Target, a MoaD/ThiS family protein from Chitinophagaceae (possibly one domain of it): MGLSILAFGQVAEITGTTFSFDHVVDTNALKLALEKAFPALQHVRYTIAVDKNTIIANTLLNENAVVALLPPFSGG
Starting minibinder, the first baseline: MSIRLELVLFYARLHLKEFVATMSEDELIRNFYSIVSIGGDGGKRPFKMVLSDKDFKIFKKEFRKLIKEFKAAQ

A model of the two together, with the target as the first chain:
């Protein structure tokens, strides 16, 4: 019925490590809805991965999609 | 293998190419540590891990294998 979201690192400090989220049509809508629900996300960078694929453009979300919120890798 | 471990290894594989030439195995593991941990208490150990202790040991082993693969491919 909804999205299963797995968050990592400092993103998880904001959202928690695992949660369900209301379904939205695509990743652009997801980003907006997440930042509305968790305003602190507006101030951190994170990558959205859908079904173990990093998105580079707006991606449709299946109702049972598994979404990962990943902090950026930092070399230093 | 848990879904979280699979995702962390996927993320490692996605990003390792950029850094394997300039960073040691230990440095790469330490930098990916921020992905598998939540919080901190002044730089010691992370406050809480997103992986179980078992899965973290597996991650380190598999991550070292990935590092060797990427370095050999250079």

The structures and effects described here were computed by a structure prediction model, not measured, and may not reflect real binding.

## Tryptophan in place of Arg4, valine in place of Phe19

Both mutations fell in the binder's first helix. Arg4 lay against the target's Thr17, and its side chain hydrogen-bonded to Thr18 and to the backbone of Ala7 and Thr17. Phe19 rested on the target's Phe73. Predicted binding was weaker, and the baseline was kept. The model did not settle on a placement for the variant, so no new contacts can be described. Tryptophan cannot replace arginine's charge, and valine is smaller than phenylalanine, but the two effects cannot be separated.

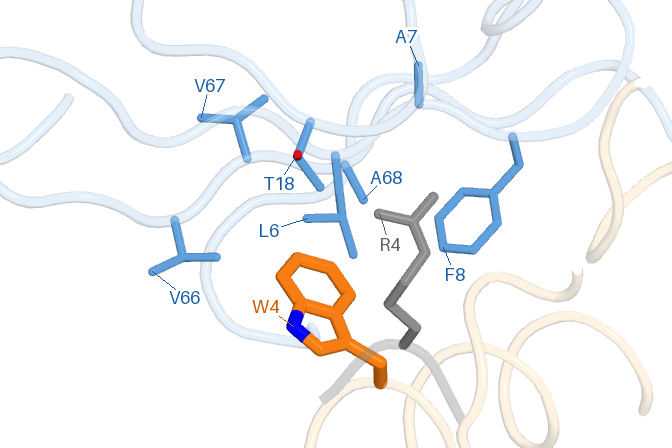
Tryptophan (orange) in place of the binder's Arg4 (gray), with target residues including Leu6, Phe8 and Thr18 in blue. Only one of the repeated predictions is pictured each time, with dashes for its possible hydrogen bonds; a bond that most other predictions lack is treated as absent in the text.

## Glutamine in place of Arg4, leucine in place of Phe19

The same two positions changed again, from the same baseline. Glutamine is polar but uncharged; leucine is greasy but not aromatic. The calculation disfavored this variant too, and it was not carried forward. Its pose was too uncertain to read contacts from. Losing arginine's charge, phenylalanine's ring, or both may have mattered.

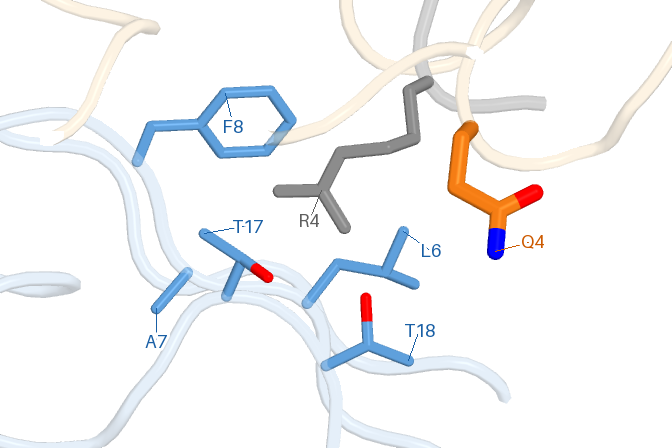
Glutamine in place of the binder's Arg4, near the target's Ala7, Thr17 and Thr18.

## Glutamate in place of Ile3

Ile3, near the start of the first helix, touched the target's Leu6 with its greasy side chain. The mutation put a negative charge there. Predicted binding came out weaker, and the baseline stood. No reliable interface was modelled for the variant. A likely reason is that a charged group is poorly suited to sitting beside leucine.

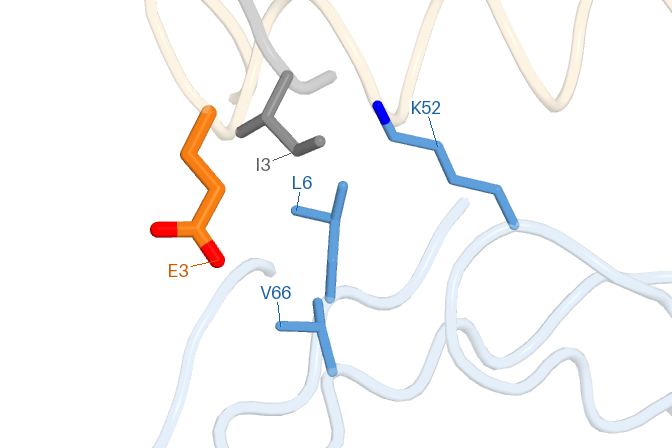
Glutamate in place of the binder's Ile3, with the target's Leu6, Lys52 and Val66.

## Valine in place of Ile3

At the same position, this mutation kept a branched, greasy side chain but made it slightly smaller. Predicted binding was about the same, so the baseline did not change. Valine kept only a light contact with the target's Leu6. Set beside the glutamate variant, this suggests that greasy character mattered more here than exact size.

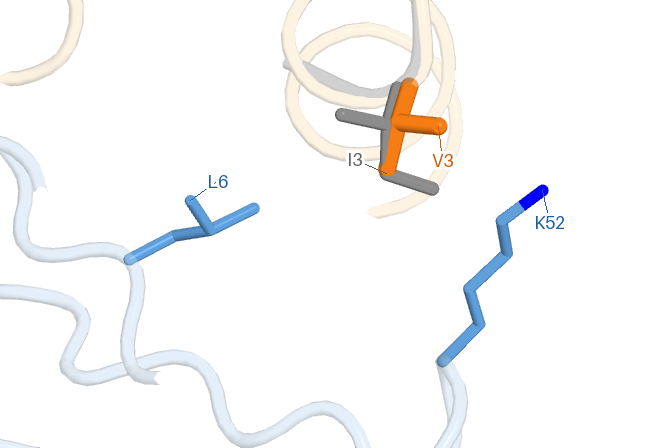
Valine in place of the binder's Ile3, with the target's Leu6 and Lys52.

## Arginine in place of Leu7, glycine in place of Asn31

Leu7, in the first helix, sat among the target's Leu6, Phe8, Lys52 and Ala68. Asn31, in the second helix, lay against Phe73 and Gly75. This variant was predicted to bind less well, and neither mutation was kept. The model offered no dependable pose. Arginine would bring a positive charge into a largely greasy patch that also holds Lys52, a plausible problem, but the loss of asparagine's side chain may have contributed.

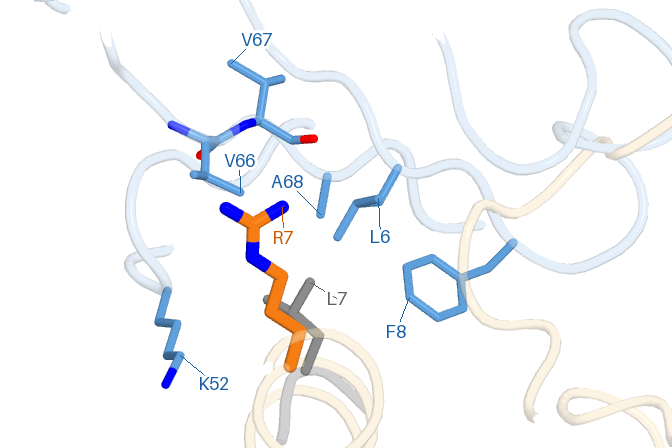
Arginine in place of the binder's Leu7, laid onto the earlier design's pose, with target residues including Leu6, Phe8 and Lys52.

## Leucine in place of Glu6

Glu6, in the first helix, formed a salt bridge with the target's Lys52. Leucine has no charge with which to do so. The calculation disfavored the mutation, and glutamate stayed in the baseline. The variant's interface was not predicted clearly enough to describe. Loss of the charge pairing is the simplest explanation.

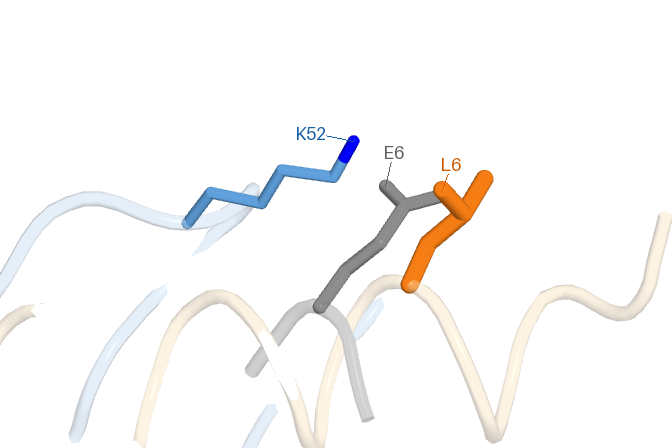
Leucine in place of the binder's Glu6, with the target's Lys52.

## Leucine in place of Ile38

Ile38, in the loop after the second helix, touched the target's Ala12 and Glu13. The mutation exchanged one greasy side chain for another of the same size but different shape. No real difference was predicted, and isoleucine remained. Leucine kept the contact with Ala12 and met Thr17 rather than Glu13, so this spot seemed to accept either shape.

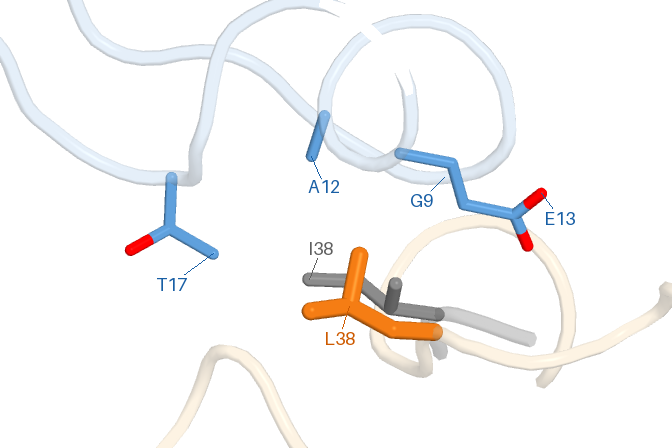
Leucine in place of the binder's Ile38, with the target's Gly9, Ala12, Glu13 and Thr17.

## Serine in place of Phe32

Phe32, in the second helix, lay against the target's Phe73. Serine is small and polar. Predicted binding weakened, and the baseline kept its phenylalanine. No trustworthy pose emerged for the variant. Serine offers far less greasy surface to Phe73, which probably contributed.

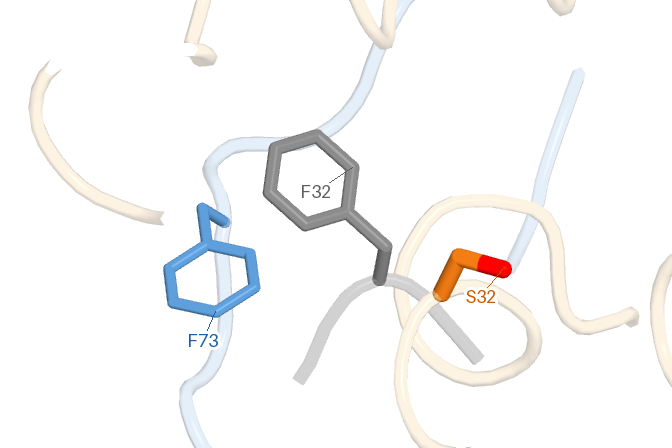
Serine in place of the binder's Phe32, with the target's Phe73.

## Tyrosine in place of Asn31

Asn31 touched the target's Phe73 and Gly75 from the second helix. Here it changed alone, to a much larger aromatic residue. The result was weaker predicted binding, and asparagine stayed. Where the tyrosine would sit remained unresolved. Its extra bulk may have been hard to fit, although the contacts cannot confirm that.

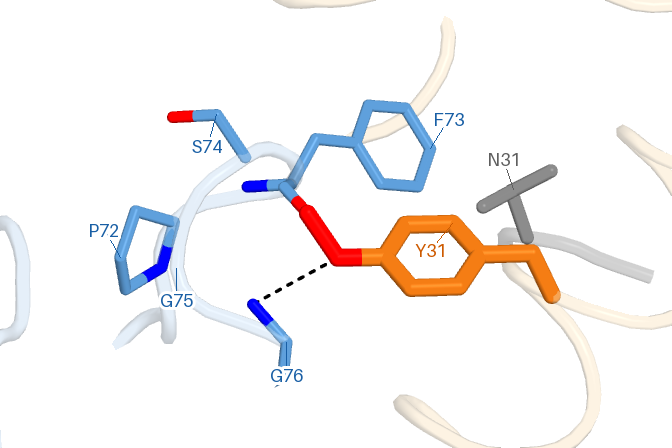
Tyrosine in place of the binder's Asn31, with target residues including Phe73, Ser74 and Gly75.

## Glutamate in place of Tyr11

Tyr11, in the first helix, rested on the target's Leu70, and its side chain hydrogen-bonded to the backbone of Pro71 and Phe73. Glutamate is charged and has no ring. This variant was disfavored by the calculation and left the baseline unchanged. Its binding pose was not modelled with confidence. The likely cost was the loss of an aromatic surface beside greasy residues.

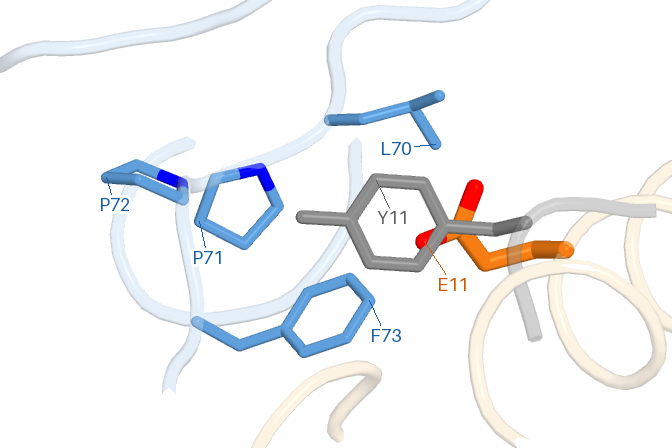
Glutamate in place of the binder's Tyr11, with the target's Leu70, Pro71, Pro72 and Phe73.

## Arginine in place of Val8

Val8, in the first helix, touched the target's Phe8. The mutation replaced a compact, greasy side chain with a long, charged one. Weaker binding was predicted, and valine was retained. The model left the variant's contacts undefined. Arginine's charge and length both seem ill-suited to this greasy contact.

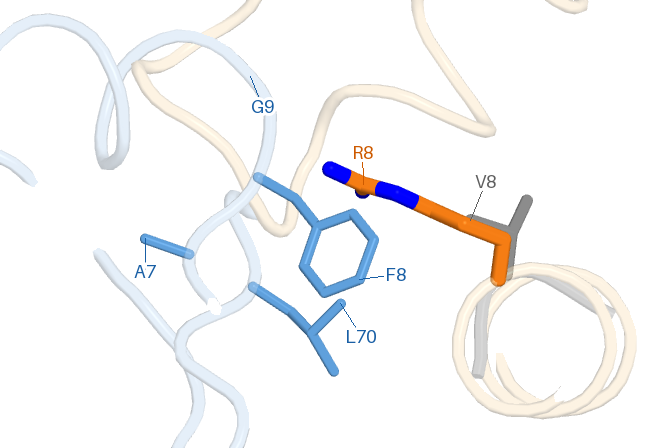
Arginine in place of the binder's Val8, laid onto the earlier design's pose, with the target's Ala7, Phe8, Gly9 and Leu70.

## Phenylalanine in place of Pro46

Pro46, in the third helix, had no steady contact with the target. Phenylalanine added a large aromatic side chain. Predicted binding was far stronger, and this variant became the new baseline. Phe46 reached the target's Phe8 and Thr17, and the whole pose shifted. Arg4 now touched Thr18, Leu7 reached Val66 and Phe10 met Ala49, while Ile3 lost Leu6 and Arg4 lost its hydrogen bonds to the backbone of Ala7 and Thr17. The new greasy contact probably outweighed those losses.

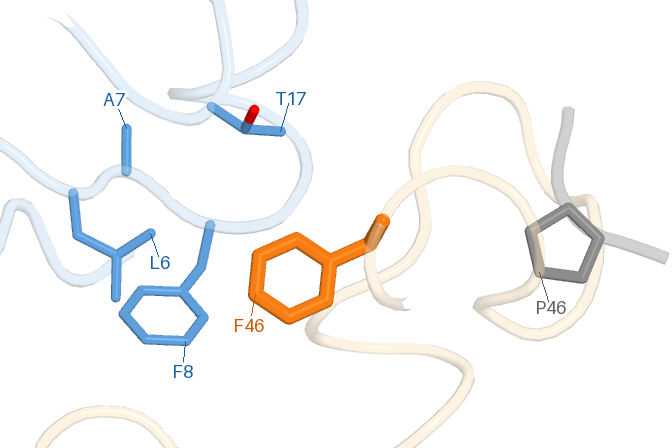
Phenylalanine in place of the binder's Pro46, with the old binder laid onto the new pose and the target's Leu6, Ala7, Phe8 and Thr17.

## Histidine in place of Tyr11

In the new baseline, Tyr11 touched the target's Phe8, Leu70, Pro71 and Phe73, and its side chain hydrogen-bonded to the backbone of Pro71. Histidine keeps an aromatic ring, but a smaller and more polar one. Predicted binding was far weaker, so tyrosine stayed. No firm placement was found for the variant. Like glutamate before it, histidine offers less greasy surface, which may explain the loss.

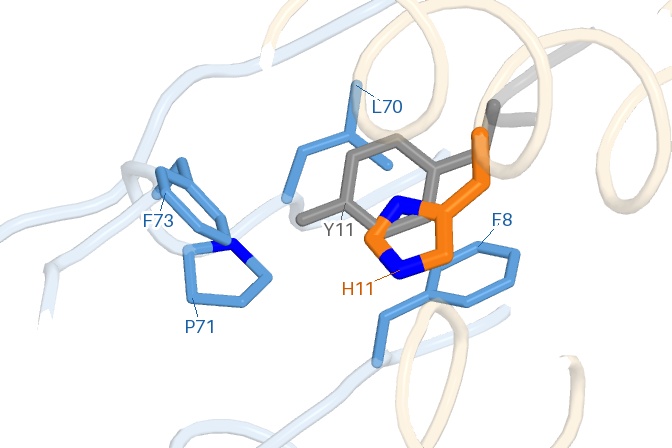
Histidine in place of the binder's Tyr11, with the target's Phe8, Leu70, Pro71 and Phe73.

## Alanine in place of Asp26

Asp26, in the second helix, had no steady contact with the target. Alanine removed its charge and most of its side chain. The calculation strongly disfavored the change, and the baseline held. Alanine touched nothing on the target either. Elsewhere, Val36 lost its backbone hydrogen bond with Gly9, and Ile38 lost contact with Ala12. The contacts do not show why a change at this distance had that effect.

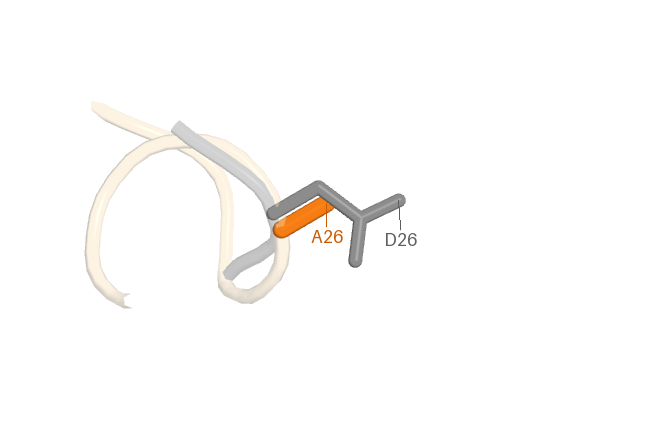
Alanine in place of the binder's Asp26, with no target residue close enough to be drawn.

## Tyrosine in place of Ile38

Ile38 still touched the target's Ala12 and Glu13. This time the replacement was a much larger, aromatic side chain. Predicted binding dropped sharply, and isoleucine was kept. The variant's pose could not be relied on. Since leucine had made little difference here, tyrosine's size or its polar hydroxyl group may have been the trouble.

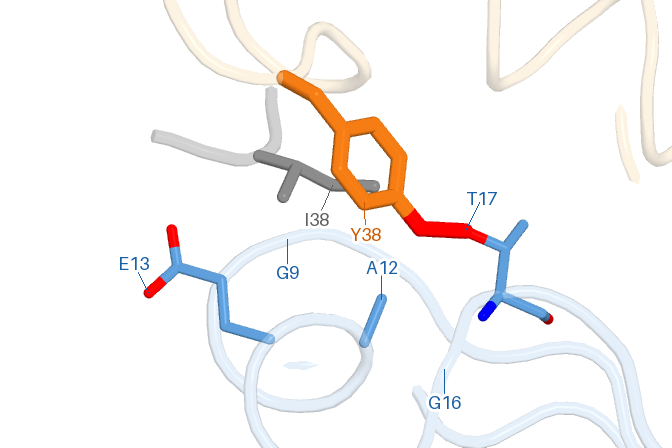
Tyrosine in place of the binder's Ile38, with target residues including Gly9, Ala12, Glu13 and Thr17.

## Methionine in place of His15, glutamine in place of Met49

His15, in the first helix, lay against the target's Phe73; Met49, in the third, lay against Thr17. Predicted binding was stronger, and both mutations entered the baseline. Met15 still touched Phe73. Gln49 kept its contact with Thr17 and added a hydrogen bond to it, while Phe10 gained contact with Thr54. A greasy partner for Phe73 and a polar one for Thr17 both make sense, but the gain cannot be assigned to either.

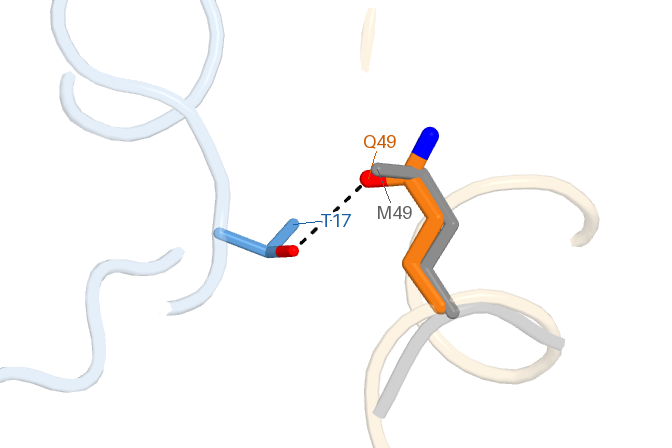
Glutamine in place of the binder's Met49, with the target's Thr17.

## Isoleucine in place of Val36

Val36, near the end of the second helix, touched the target's Phe8 and shared a backbone-to-backbone hydrogen bond with Gly9. Isoleucine is only slightly larger. Predicted binding was essentially unchanged, and valine remained. Both interactions persisted, in keeping with so mild a change.

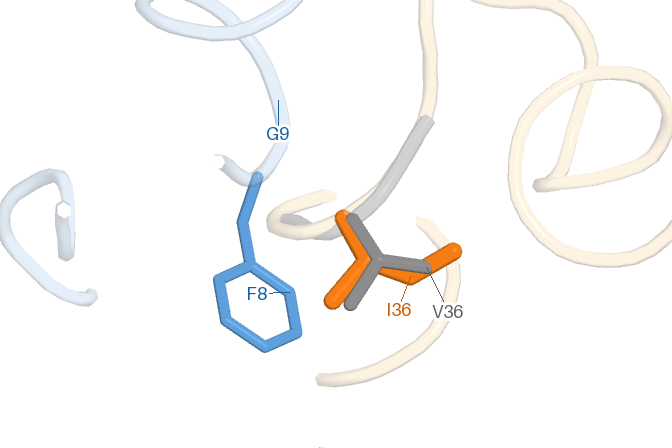
Isoleucine in place of the binder's Val36, with the target's Phe8 and Gly9.

## Isoleucine in place of Phe19, lysine in place of Val36

Phe19 touched the target's Phe73, and Val36 held the same contacts as before. Much weaker binding was predicted, so neither mutation was adopted. Ile19 had no steady target contact, and Lys36 only grazed Gly9. Ser37 gained Phe73 and Ile38 a backbone hydrogen bond with Gly9, but Ile38 lost Ala12 and Glu13, and Gly39 lost its backbone hydrogen bond to Glu13. The binder's Asp41 also came near Glu13, which carries the same charge. Lysine's charge beside Phe8 may have hurt, though the loss of Phe19 is an equally open explanation.

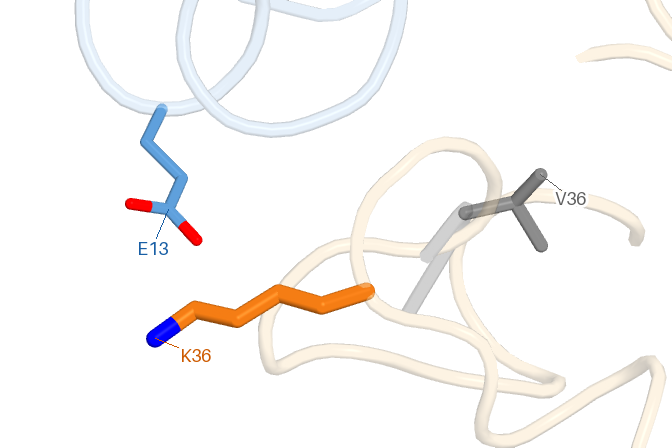
Lysine in place of the binder's Val36, with the old binder laid onto the new pose and the target's Glu13.

## Alanine in place of Ile35

Ile35, in the second helix, lay against the target's Phe73. Alanine is also greasy but much smaller. The variant was favored by the calculation, with stronger predicted binding, and became the baseline. Ala35 still touched Phe73. Phe19 and Met23 both gained contact with Gly75, while Glu18 lost Phe73. The smaller side chain may have let neighboring residues settle closer.

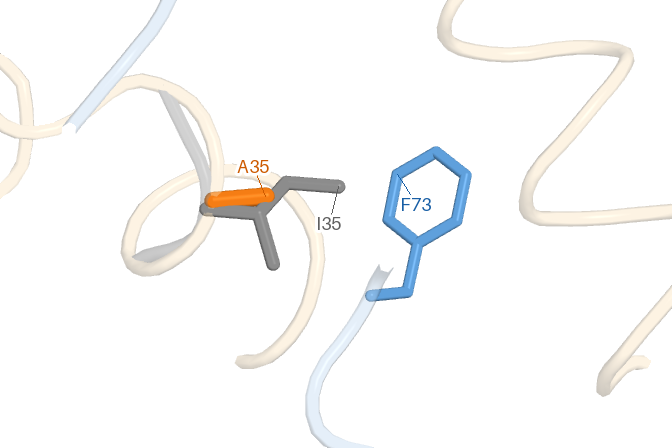
Alanine in place of the binder's Ile35, with the target's Phe73.

## The final design

The last baseline was the best overall, with far stronger predicted binding than the starting design. It carried Phe46, Met15, Gln49 and Ala35.

Final binder: MSIRLELVLFYARLMLKEFVATMSEDELIRNFYSAVSIGGDGGKRFFKQVLSDKDFKIFKKEFRKLIKEFKAAQ

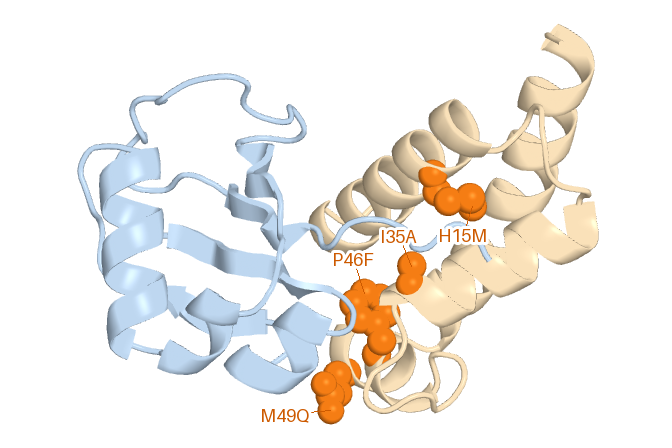
The whole final complex, with the target in pale blue, the binder in pale orange and the side chains that differ from the start as orange spheres.

## What this target wants from a binder

The predictions favor a greasy first helix with well-placed charges. Leu7 and Val8 faced the target's Leu6 and Phe8, and arginine at Val8 was disfavored; at Leu7 it was tested only alongside another mutation. Position 3 tolerated valine but not glutamate. Glu6 should stay acidic to pair with Lys52, and Tyr11 should stay tyrosine, since neither glutamate nor histidine replaced it.

The clearest gain came from a large aromatic side chain at position 46, against Phe8 and Thr17. Around Phe73, the model favored Phe19, Met15 and a small Ala35, although positions 15 and 19 were never tested alone. Gln49 suits Thr17, with the same caution.

At the loop, Ile38 could become leucine but not tyrosine, and Val36 could become isoleucine. Lysine at 36 and the replacements for Arg4 failed only in combination with changes at Phe19, so their own effects remain uncertain. What to avoid is charge against the greasy patch and bulk at positions 31 and 38. Asp26 is best left alone, even though its role is unexplained.